# Mutating a minibinder against Vibrio Crl

The target is the sigma factor-binding protein Crl from Vibrio.

Target sequence: MLGKQPTYHRMIAKLKAIGPYLRESECKPNLYLFDCLSVCVDDKKSPECREFWGWWMELEKQDEAPTCIAHFHYGKYNASGAWVDEKLPAAATEEVKRTQSVFQTKLQTQLSEQFALEFELHENSEAVA

Starting binder sequence: MLSEKEVLEILEKIFKNNPDLLERAKNAVEFAFENPEEGEKYSFANYVFSLARKVKEEEKKEQ

Co-folded model of the target and the binder:
């Protein structure tokens, strides 16, 4: 039995409960944005100007299937507040991968348990290795 | 031990010129106070708390 389509508001509420990853002001129906600032680039800079290695993700809920497609991107949150695609340095890779893994597990559980939605990685989502 | 209100007030000062980073910092703090065990494992929350503690210590030295 296909359940009712989740409302945007209900999706947002449950996605926020996963942790402080949801970028609610940038979400719209069927497209939810998340990010994680995993490792500070240079902690000698003024805090407001610091940059972070991490990930950001687009979660797209499909219209024709009970499926969400996740597209992870890796790089740097720069001092202007923008994510820039960039190869992670070796020193940051482990922590970025750890934070992504923790989030992905929680997201999959929430999607399945609360909405009966399947989780699929976008074909261009590369594992950090 | 800083209260949640004290931390959030300090963050407003630290990140007043970077509203996107301020929002992330506040969300991390709120999450950590609501979920202490999970918050201790969230590296960005720990980073933000260390900044707040350093600011508070600097304020005490100036008094």

All structures and binding effects described here are inferred by computation rather than measured.

## Phenylalanine 44 to isoleucine

The baseline, meaning the best design so far, is initially the starting binder. Its Phe44, in helix 4, rests against Crl's Leu37 and Phe52. What happens to binding with isoleucine here?

Result: Binding probably deteriorates, so the baseline stands. Ile44 keeps Leu37 but loses Phe52, suggesting that the shorter, branched side chain cannot span both hydrophobic partners.

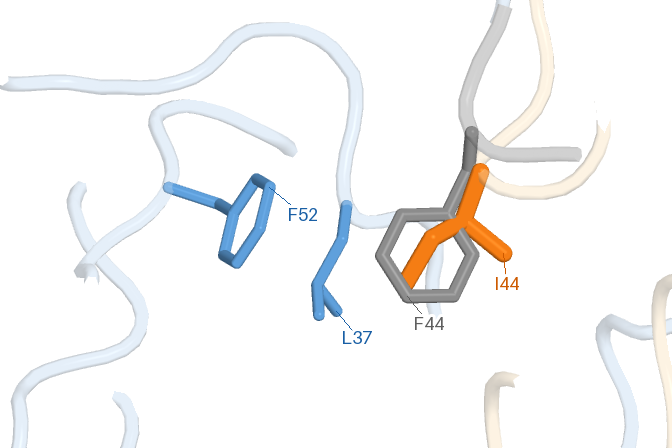
Phenylalanine 44 to isoleucine beside Crl's Leu37 and Phe52, with the old side chain gray, the new one orange and target residues blue. Here and below, any dashes link polar atoms that lie close in one sampled model; the text counts only contacts that most of the models share.

## Phenylalanine 15 to tyrosine, arginine 24 to glutamate, tyrosine 42 to alanine and leucine 51 to methionine

The binder's Phe15 touches Crl's Pro47 and Glu48, Tyr42 touches Pro20, and Leu51 touches Pro47. Its Arg24 forms a salt bridge with Crl's Asp35, hydrogen-bonds to Tyr77 and lies against Arg23, Leu37 and Tyr77. Should you prioritize this candidate?

Result: No, predicted binding falls sharply, and the baseline stays. The complex cannot be modelled reliably. Putting negative glutamate near Crl's Asp35 is a plausible cause, but no mutation is isolated.

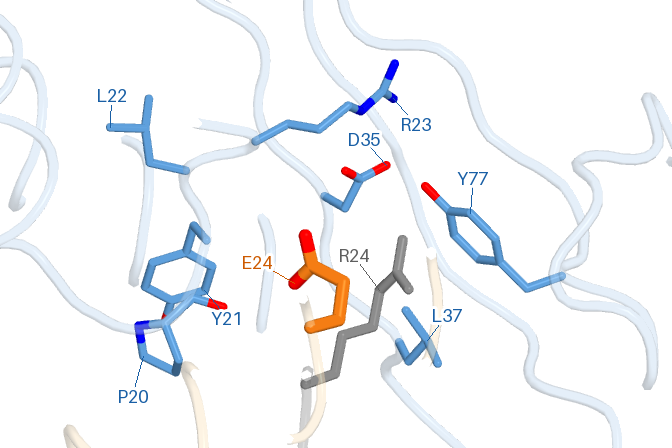
Arginine 24 to glutamate, with Crl's Arg23, Asp35, Leu37 and Tyr77.

## Lysine 41 to asparagine

The binder's Lys41, in helix 3, hydrogen-bonds through its backbone to Crl's Arg98. True or false: the asparagine variant would outperform the baseline.

Result: True, it is predicted to bind better and becomes the baseline. The backbone bond remains. The binder's Asp20 gains a hydrogen bond to Crl's Tyr77, Tyr42 gains one to the Pro20 backbone, and Glu38 settles against Lys106. Removing a positive charge near Crl's Arg98 and Lys106 may ease repulsion.

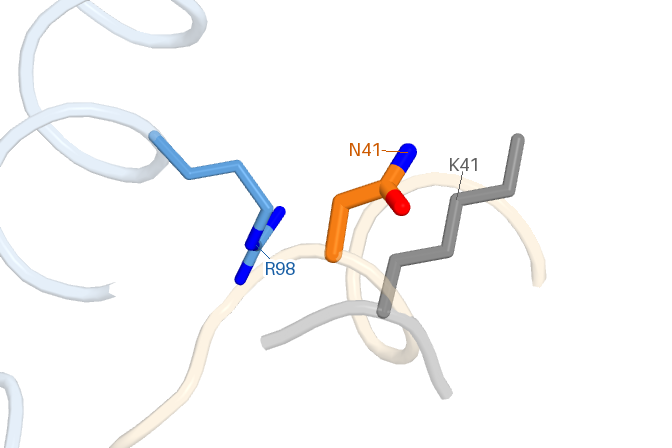
Lysine 41 to asparagine beside Crl's Arg98.

## Arginine 24 to leucine

From helix 2, the binder's Arg24 makes polar bonds to Crl's Asp35 and Tyr77 and covers Leu37, but sits near the like-charged Arg23. Does leucine compromise recognition?

Result: Yes, predicted recognition suffers badly, and the baseline holds. Leu24 touches Crl's Asp35, Leu37 and Tyr77 but makes neither polar bond, and the contacts gained with Asn41 disappear. Covering a carboxylate without offering it a partner is probably costly.

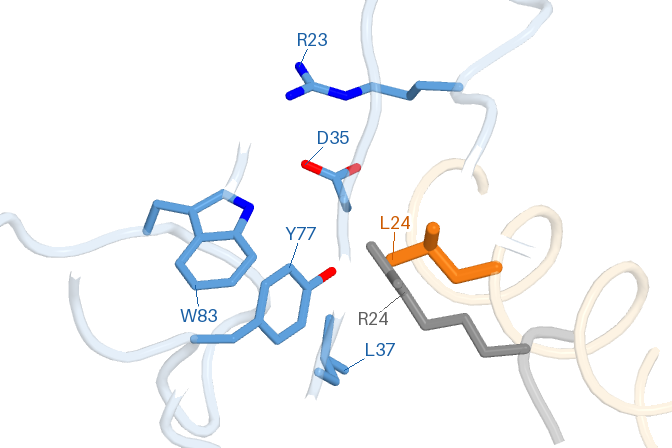
Arginine 24 to leucine, with Crl's Arg23, Asp35, Leu37, Tyr77 and Trp83.

## Isoleucine 14 to phenylalanine, leucine 21 to histidine, glutamate 38 to aspartate and asparagine 41 to aspartate

The binder's Ile14 touches Crl's Pro47, and Leu21 touches Glu48 and Phe52. Its Glu38 pairs with Crl's Lys106, while its Asn41 backbone bonds to Arg98. How would you evaluate the effect on affinity?

Result: Predicted affinity decreases greatly, leaving the baseline unchanged. The binder shifts: Phe14 touches Crl's Pro47 and Glu48, His21 turns to Asn78 and Gly81, and Asp41 takes over Lys106 from position 38. The binder's Phe15 and Asn18 lose contacts with Crl's Pro47–Glu48 patch, which may explain the decline without identifying the mutation responsible.

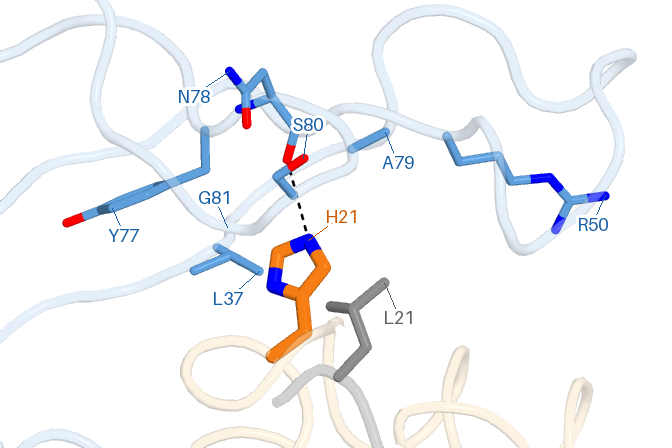
Leucine 21 to histidine near Crl's Tyr77 through Gly81.

## Leucine 21 to tryptophan

The binder's Leu21, in helix 2, lies against Crl's Glu48 and Phe52. What happens to binding with tryptophan here?

Result: Binding probably stays level, and Leu21 remains. Trp21 reaches Crl's Leu37, Phe52 and Ala79 through Gly81, hydrogen-bonding to the Ala79 backbone. However, the binder shifts, and its Ile14 and Phe15 leave Crl's Pro47. The gains and losses seem to cancel.

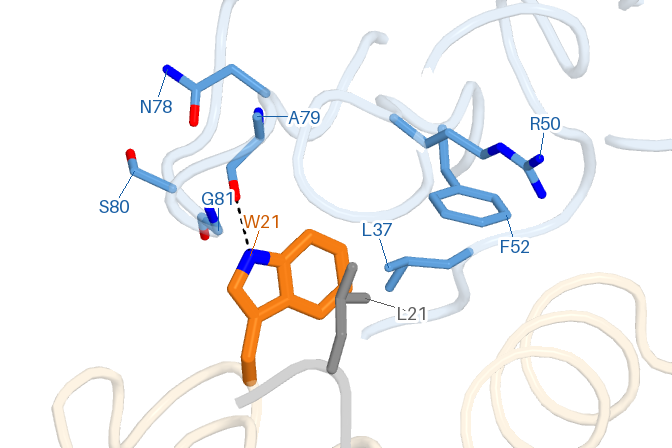
Leucine 21 to tryptophan, with Crl's Leu37, Phe52, Ala79, Ser80 and Gly81.

## Methionine 1 to glycine

Met1, at the binder's amino terminus, has no lasting contact with Crl. Should you prioritize the glycine variant?

Result: Yes, predicted binding rises, and this candidate becomes the baseline. Gly1 makes no lasting contact either, so the interface does not explain the gain.

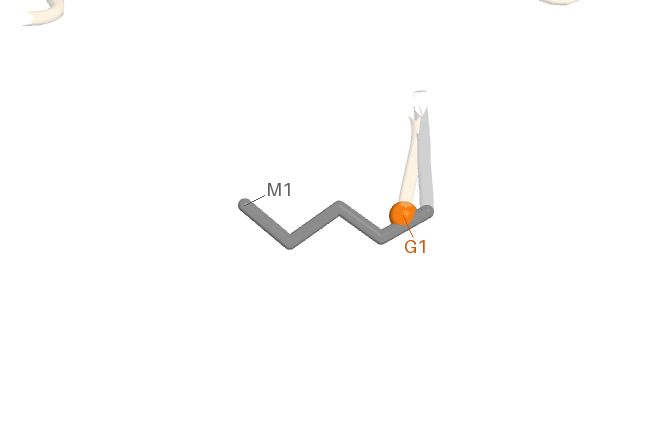
Methionine 1 to glycine, with no target residue near enough to draw.

## Asparagine 27 to serine

The binder's Asn27, in helix 2, only grazes Crl's Pro20. True or false: the serine variant would outperform the baseline.

Result: False, it is predicted to underperform and is set aside. Ser27 grazes Crl's Pro20 in the same way, leaving the decline unexplained by contacts.

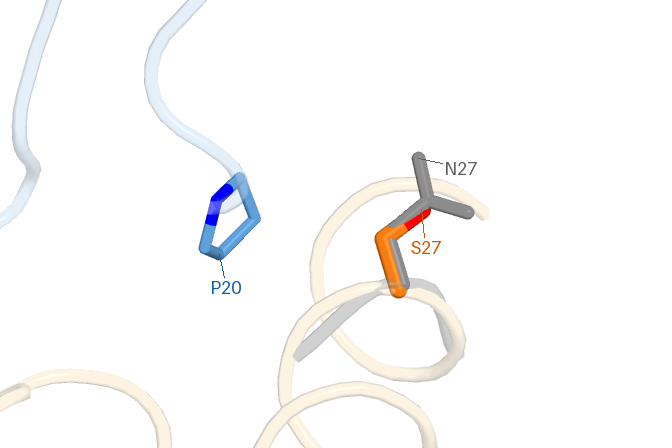
Asparagine 27 to serine beside Crl's Pro20.

## Asparagine 18 to arginine

From the loop after helix 1, the binder's Asn18 touches Crl's Glu48 and hydrogen-bonds to its backbone. Does arginine compromise recognition?

Result: No, predicted recognition improves, and Arg18 joins the baseline. It bonds to the backbones of Crl's Glu48, Arg50 and Asn78 and touches Ala79. Its reach and multiple hydrogen-bond donors probably suit these backbone carbonyls. The binder's Leu21 also gains contact with Crl's Tyr77, although Phe15, Asn17 and Leu21 let go of Glu48.

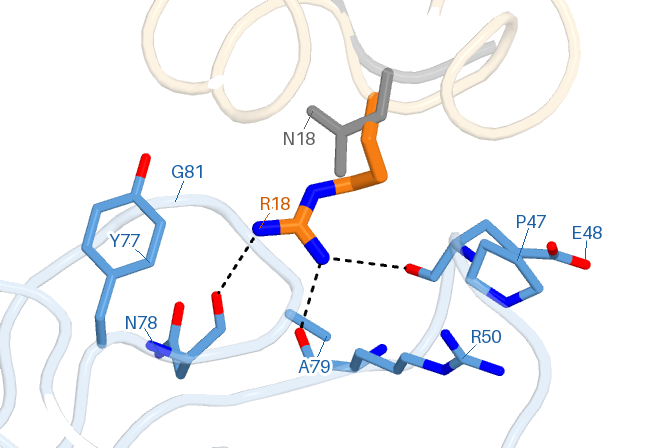
Asparagine 18 to arginine, with Crl's Glu48, Arg50, Asn78 and Ala79.

## Arginine 24 to tyrosine, asparagine 27 to serine, alanine 28 to tyrosine and phenylalanine 44 to methionine

The binder's Arg24 engages Crl's Arg23, Asp35, Leu37 and Tyr77. Its Asn27 and Ala28 brush Crl's Pro20, and its Phe44 covers Leu37 and Phe52. What is your assessment of the effect on affinity?

Result: Computed affinity drops steeply, so the baseline stands. Tyr24 hydrogen-bonds to Crl's Asp35, Ser27 still brushes Pro20, and Tyr28 presses on Pro20. Met44 keeps both partners and, like Tyr28, bonds to Crl's Leu37 backbone. Meanwhile, the binder's Tyr42 and Ser43 lose contacts. Crowding is possible, but the cause is unresolved.

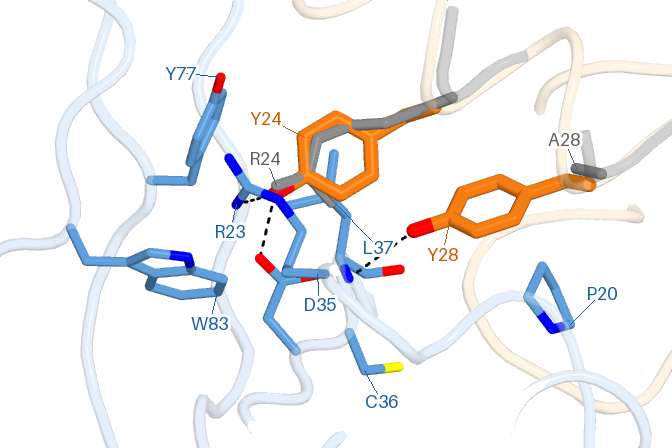
Arginine 24 to tyrosine and alanine 28 to tyrosine, with Crl's Pro20, Asp35, Leu37 and Tyr77.

## Tyrosine 42 to phenylalanine

The binder's Tyr42, in the loop before helix 4, lies against Crl's Pro20 and Tyr21 and hydrogen-bonds to the Pro20 backbone. What happens to binding with phenylalanine?

Result: Binding probably weakens, and Tyr42 stays. Phe42 touches Crl's Gly19, Pro20 and Tyr21 but lacks the hydrogen bond. The ring may fit this site less well without its hydroxyl.

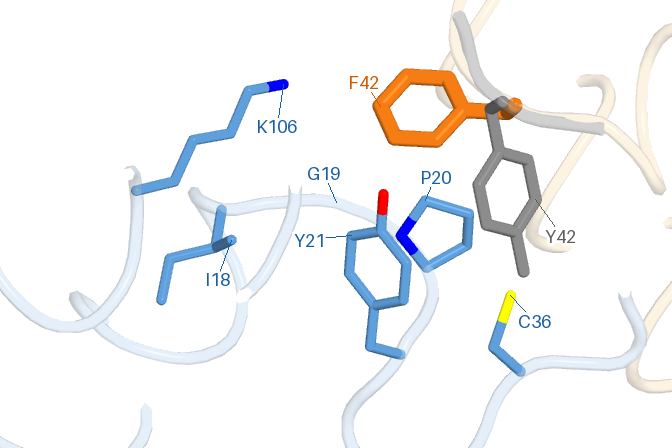
Tyrosine 42 to phenylalanine beside Crl's Gly19, Pro20 and Tyr21.

## Tyrosine 42 to leucine

The baseline's Tyr42 provides both ring packing and a hydrogen bond at Crl's Pro20–Tyr21 loop. Should you prioritize leucine instead?

Result: There is no particular reason to, as predicted binding is about unchanged, and Tyr42 remains. Leu42 touches Crl's Pro20 and Tyr21 without the hydrogen bond, so losing that bond cannot alone explain phenylalanine's decline. A smaller, more flexible side chain may compensate by fitting better.

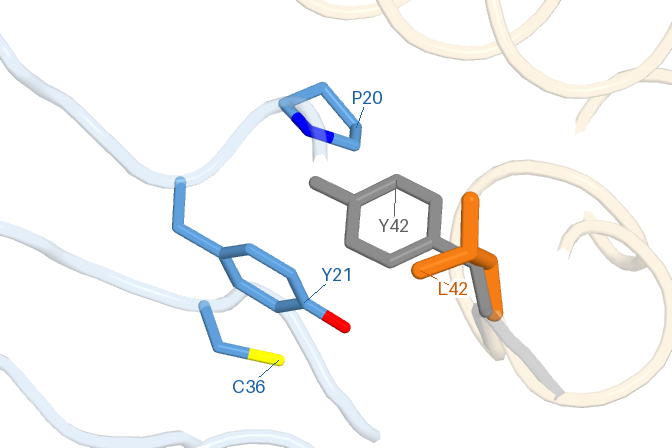
Tyrosine 42 to leucine beside Crl's Pro20, Tyr21 and Cys36.

## Phenylalanine 15 to aspartate, arginine 18 to lysine, tyrosine 47 to glutamine and leucine 51 to alanine

The binder's Phe15 touches Crl's Pro47, and Arg18 bonds to the Glu48, Arg50 and Asn78 backbones. Its Tyr47 covers Crl's Cys40 and Phe52 and bonds to Asp43 and Arg50, which the binder's Leu51 grazes. True or false: this candidate would outperform the baseline.

Result: False, it is predicted to do far worse and is dropped. Asp15 has no stable contact, Lys18 bonds to Crl's Glu48 and Ala79 backbones, and Ala51 touches Pro47. Gln47 keeps Crl's Cys40 and Arg50 but loses Phe52, as does the binder's Leu21. Reduced hydrophobic packing is a likely contributor, though no mutation can be singled out.

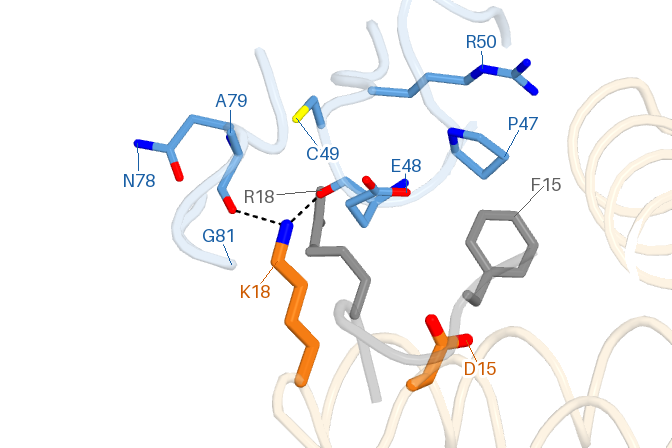
Arginine 18 to lysine and phenylalanine 15 to aspartate, with Crl's Pro47, Glu48, Arg50, Asn78 and Ala79.

## Arginine 24 to tyrosine

The binder's Arg24 pairs with Crl's Asp35, bonds to Tyr77 and touches Arg23 and Leu37. Does tyrosine alone compromise recognition?

Result: No, predicted recognition is essentially unaffected, and the baseline keeps Arg24. Tyr24 touches all four target residues, hydrogen-bonds to Asp35 and removes the like-charge pairing with Arg23. Together with the leucine and glutamate candidates, this suggests that Asp35 needs a hydrogen-bond donor, which need not be charged.

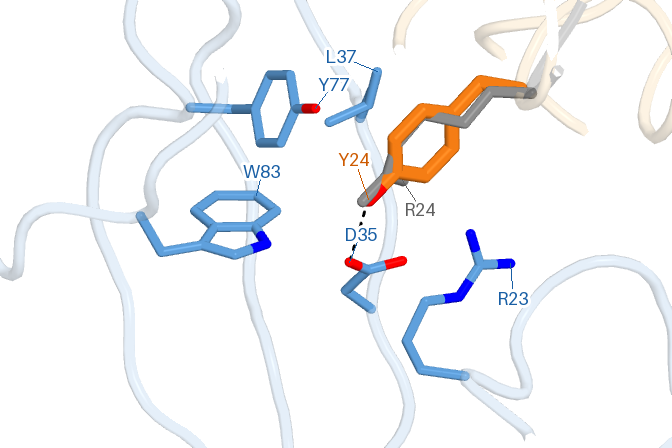
Arginine 24 to tyrosine, with Crl's Arg23, Asp35, Leu37 and Tyr77.

## Phenylalanine 31 to methionine

The binder's Phe31, in helix 2, covers Crl's Gly19 and Pro20. How would you rate methionine's effect on affinity?

Result: No discernible effect is predicted, so Phe31 stays. Met31 keeps both contacts and adds Crl's Ala17, while the binder's Tyr42 loses its hydrogen bond. This patch appears to accept hydrophobic cover without requiring a ring.

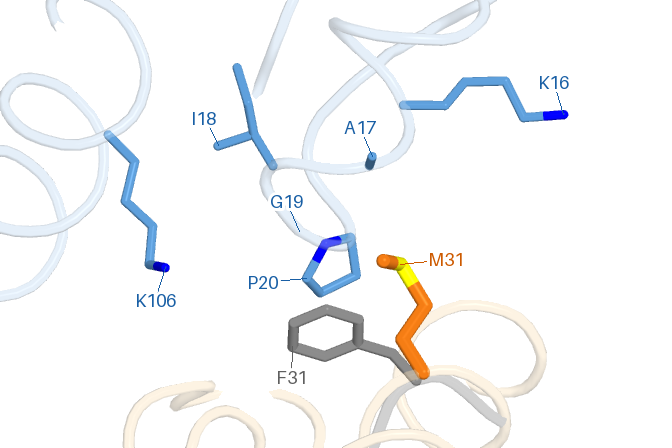
Phenylalanine 31 to methionine beside Crl's Ala17, Gly19 and Pro20.

## Phenylalanine 15 to tyrosine, asparagine 27 to serine, asparagine 46 to valine and phenylalanine 49 to leucine

The binder's Phe15 touches Crl's Pro47, and Asn27 skims Pro20. Its Asn46 and Phe49, in helix 4, have no lasting target contacts. What happens to binding when all four change?

Result: Binding probably improves, making this candidate the baseline. Tyr15 lies against Crl's Glu48, Ser27 settles onto Pro20, and the binder's Leu51 meets Pro47. Val46 and Leu49 remain out of contact, while the binder's Arg18 loses its bonds to Crl's Arg50 and Asn78, and Leu21 leaves Phe52. The credit belongs to the combination, especially since Ser27 alone was unfavorable in an earlier baseline.

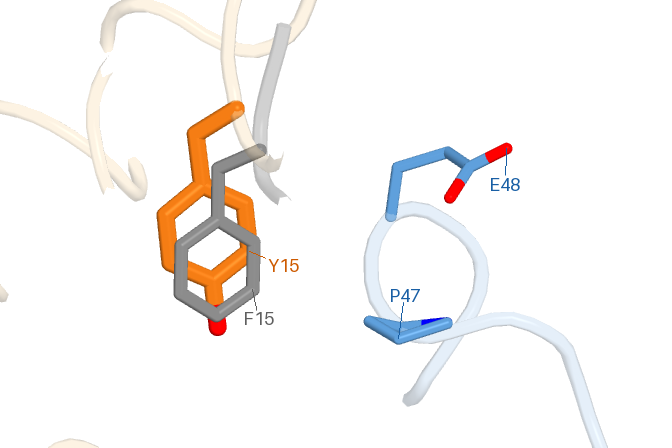
Phenylalanine 15 to tyrosine beside Crl's Pro47 and Glu48.

## Glutamate 38 to aspartate

The binder's Glu38, in helix 3, forms a salt bridge with Crl's Lys106. Should you prioritize aspartate here?

Result: Predicted binding barely changes, giving no reason to replace Glu38. Asp38 keeps the salt bridge, presumably because the flexible lysine can reach either acid.

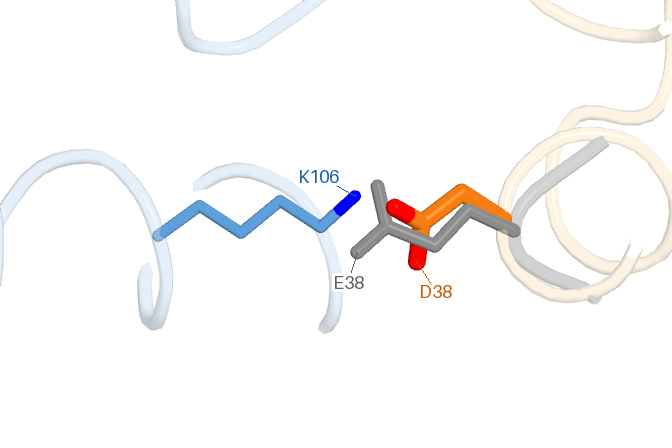
Glutamate 38 to aspartate beside Crl's Lys106.

## Leucine 21 to glutamine

The baseline's Leu21 now rests against Crl's Tyr77. True or false: the glutamine variant would outperform it.

Result: False, weaker binding is expected, and Leu21 stays. Gln21 makes only glancing contact with Crl's Arg50, Phe52 and Tyr77. A polar amide probably suits these aromatic neighbors less well than leucine or tryptophan.

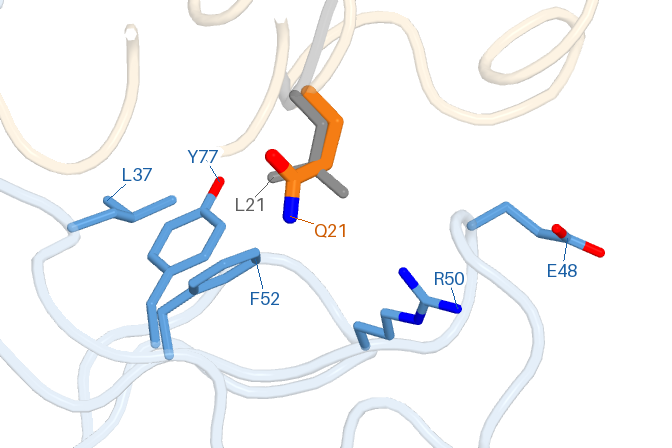
Leucine 21 to glutamine, with Crl's Arg50, Phe52 and Tyr77.

## Serine 43 to alanine

The binder's Ser43, in helix 4, touches Crl's Ser38 and hydrogen-bonds to Glu95 and Arg98. Does alanine compromise recognition?

Result: No, predicted recognition is about the same, and Ser43 is retained. Ala43 keeps Crl's Ser38 but loses both hydrogen bonds. These may add little net benefit, or alanine's preference for helices may offset their loss.

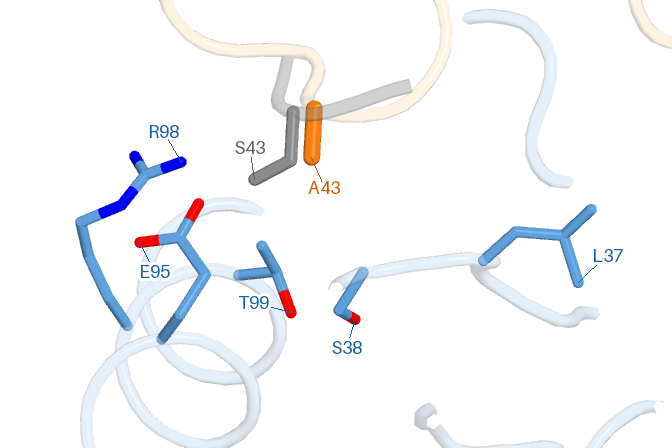
Serine 43 to alanine, with Crl's Ser38, Glu95 and Arg98.

## The best design

The final baseline has a confidently modelled interface and is predicted to bind far better than the start. It carries methionine 1 to glycine, phenylalanine 15 to tyrosine, asparagine 18 to arginine, asparagine 27 to serine, lysine 41 to asparagine, asparagine 46 to valine and phenylalanine 49 to leucine.

Final binder sequence: GLSEKEVLEILEKIYKNRPDLLERAKSAVEFAFENPEEGENYSFAVYVLSLARKVKEEEKKEQ

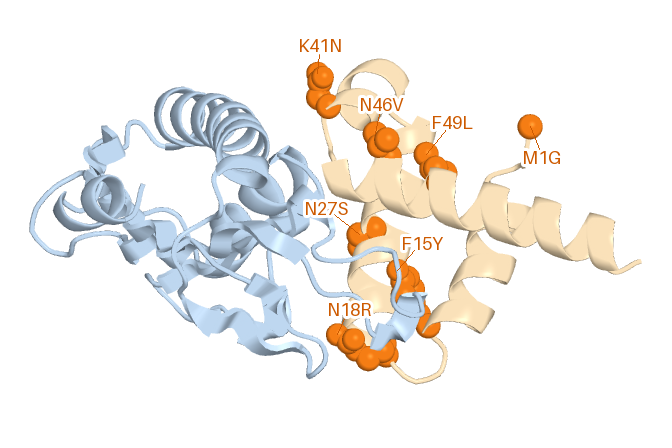
The whole final complex, with Crl pale blue, the binder pale orange and side chains that differ from the start as orange spheres.

## What Crl wants from a binder

The predictions favor hydrophobic packing combined with well-placed hydrogen-bond donors. Binder position 24 needs a large donor, arginine or tyrosine, facing Crl's Asp35. Position 18 favors arginine for Crl's backbone around Glu48 and Ala79, and position 41 favors asparagine over lysine near Crl's Arg98.

For packing, the predictions favor binder Phe44 across Crl's Leu37 and Phe52, and a hydrophobic residue at 21. Crl's Pro20 loop accepts phenylalanine or methionine at binder position 31 and tyrosine or leucine at 42. The binder's Ile14, Tyr15, Tyr47 and Leu51 cover Crl's Pro47, Glu48 and Phe52, though their individual contributions are untested. Either acid serves at binder position 38, and the hydroxyl at 43 appears optional.

The predictions argue against leucine at binder position 24, isoleucine at 44, glutamine at 21, phenylalanine at 42 and serine at 27 on its own. Glutamate at 24 and smaller polar residues at 15 and 47 are also suspect, although they appear only in combinations.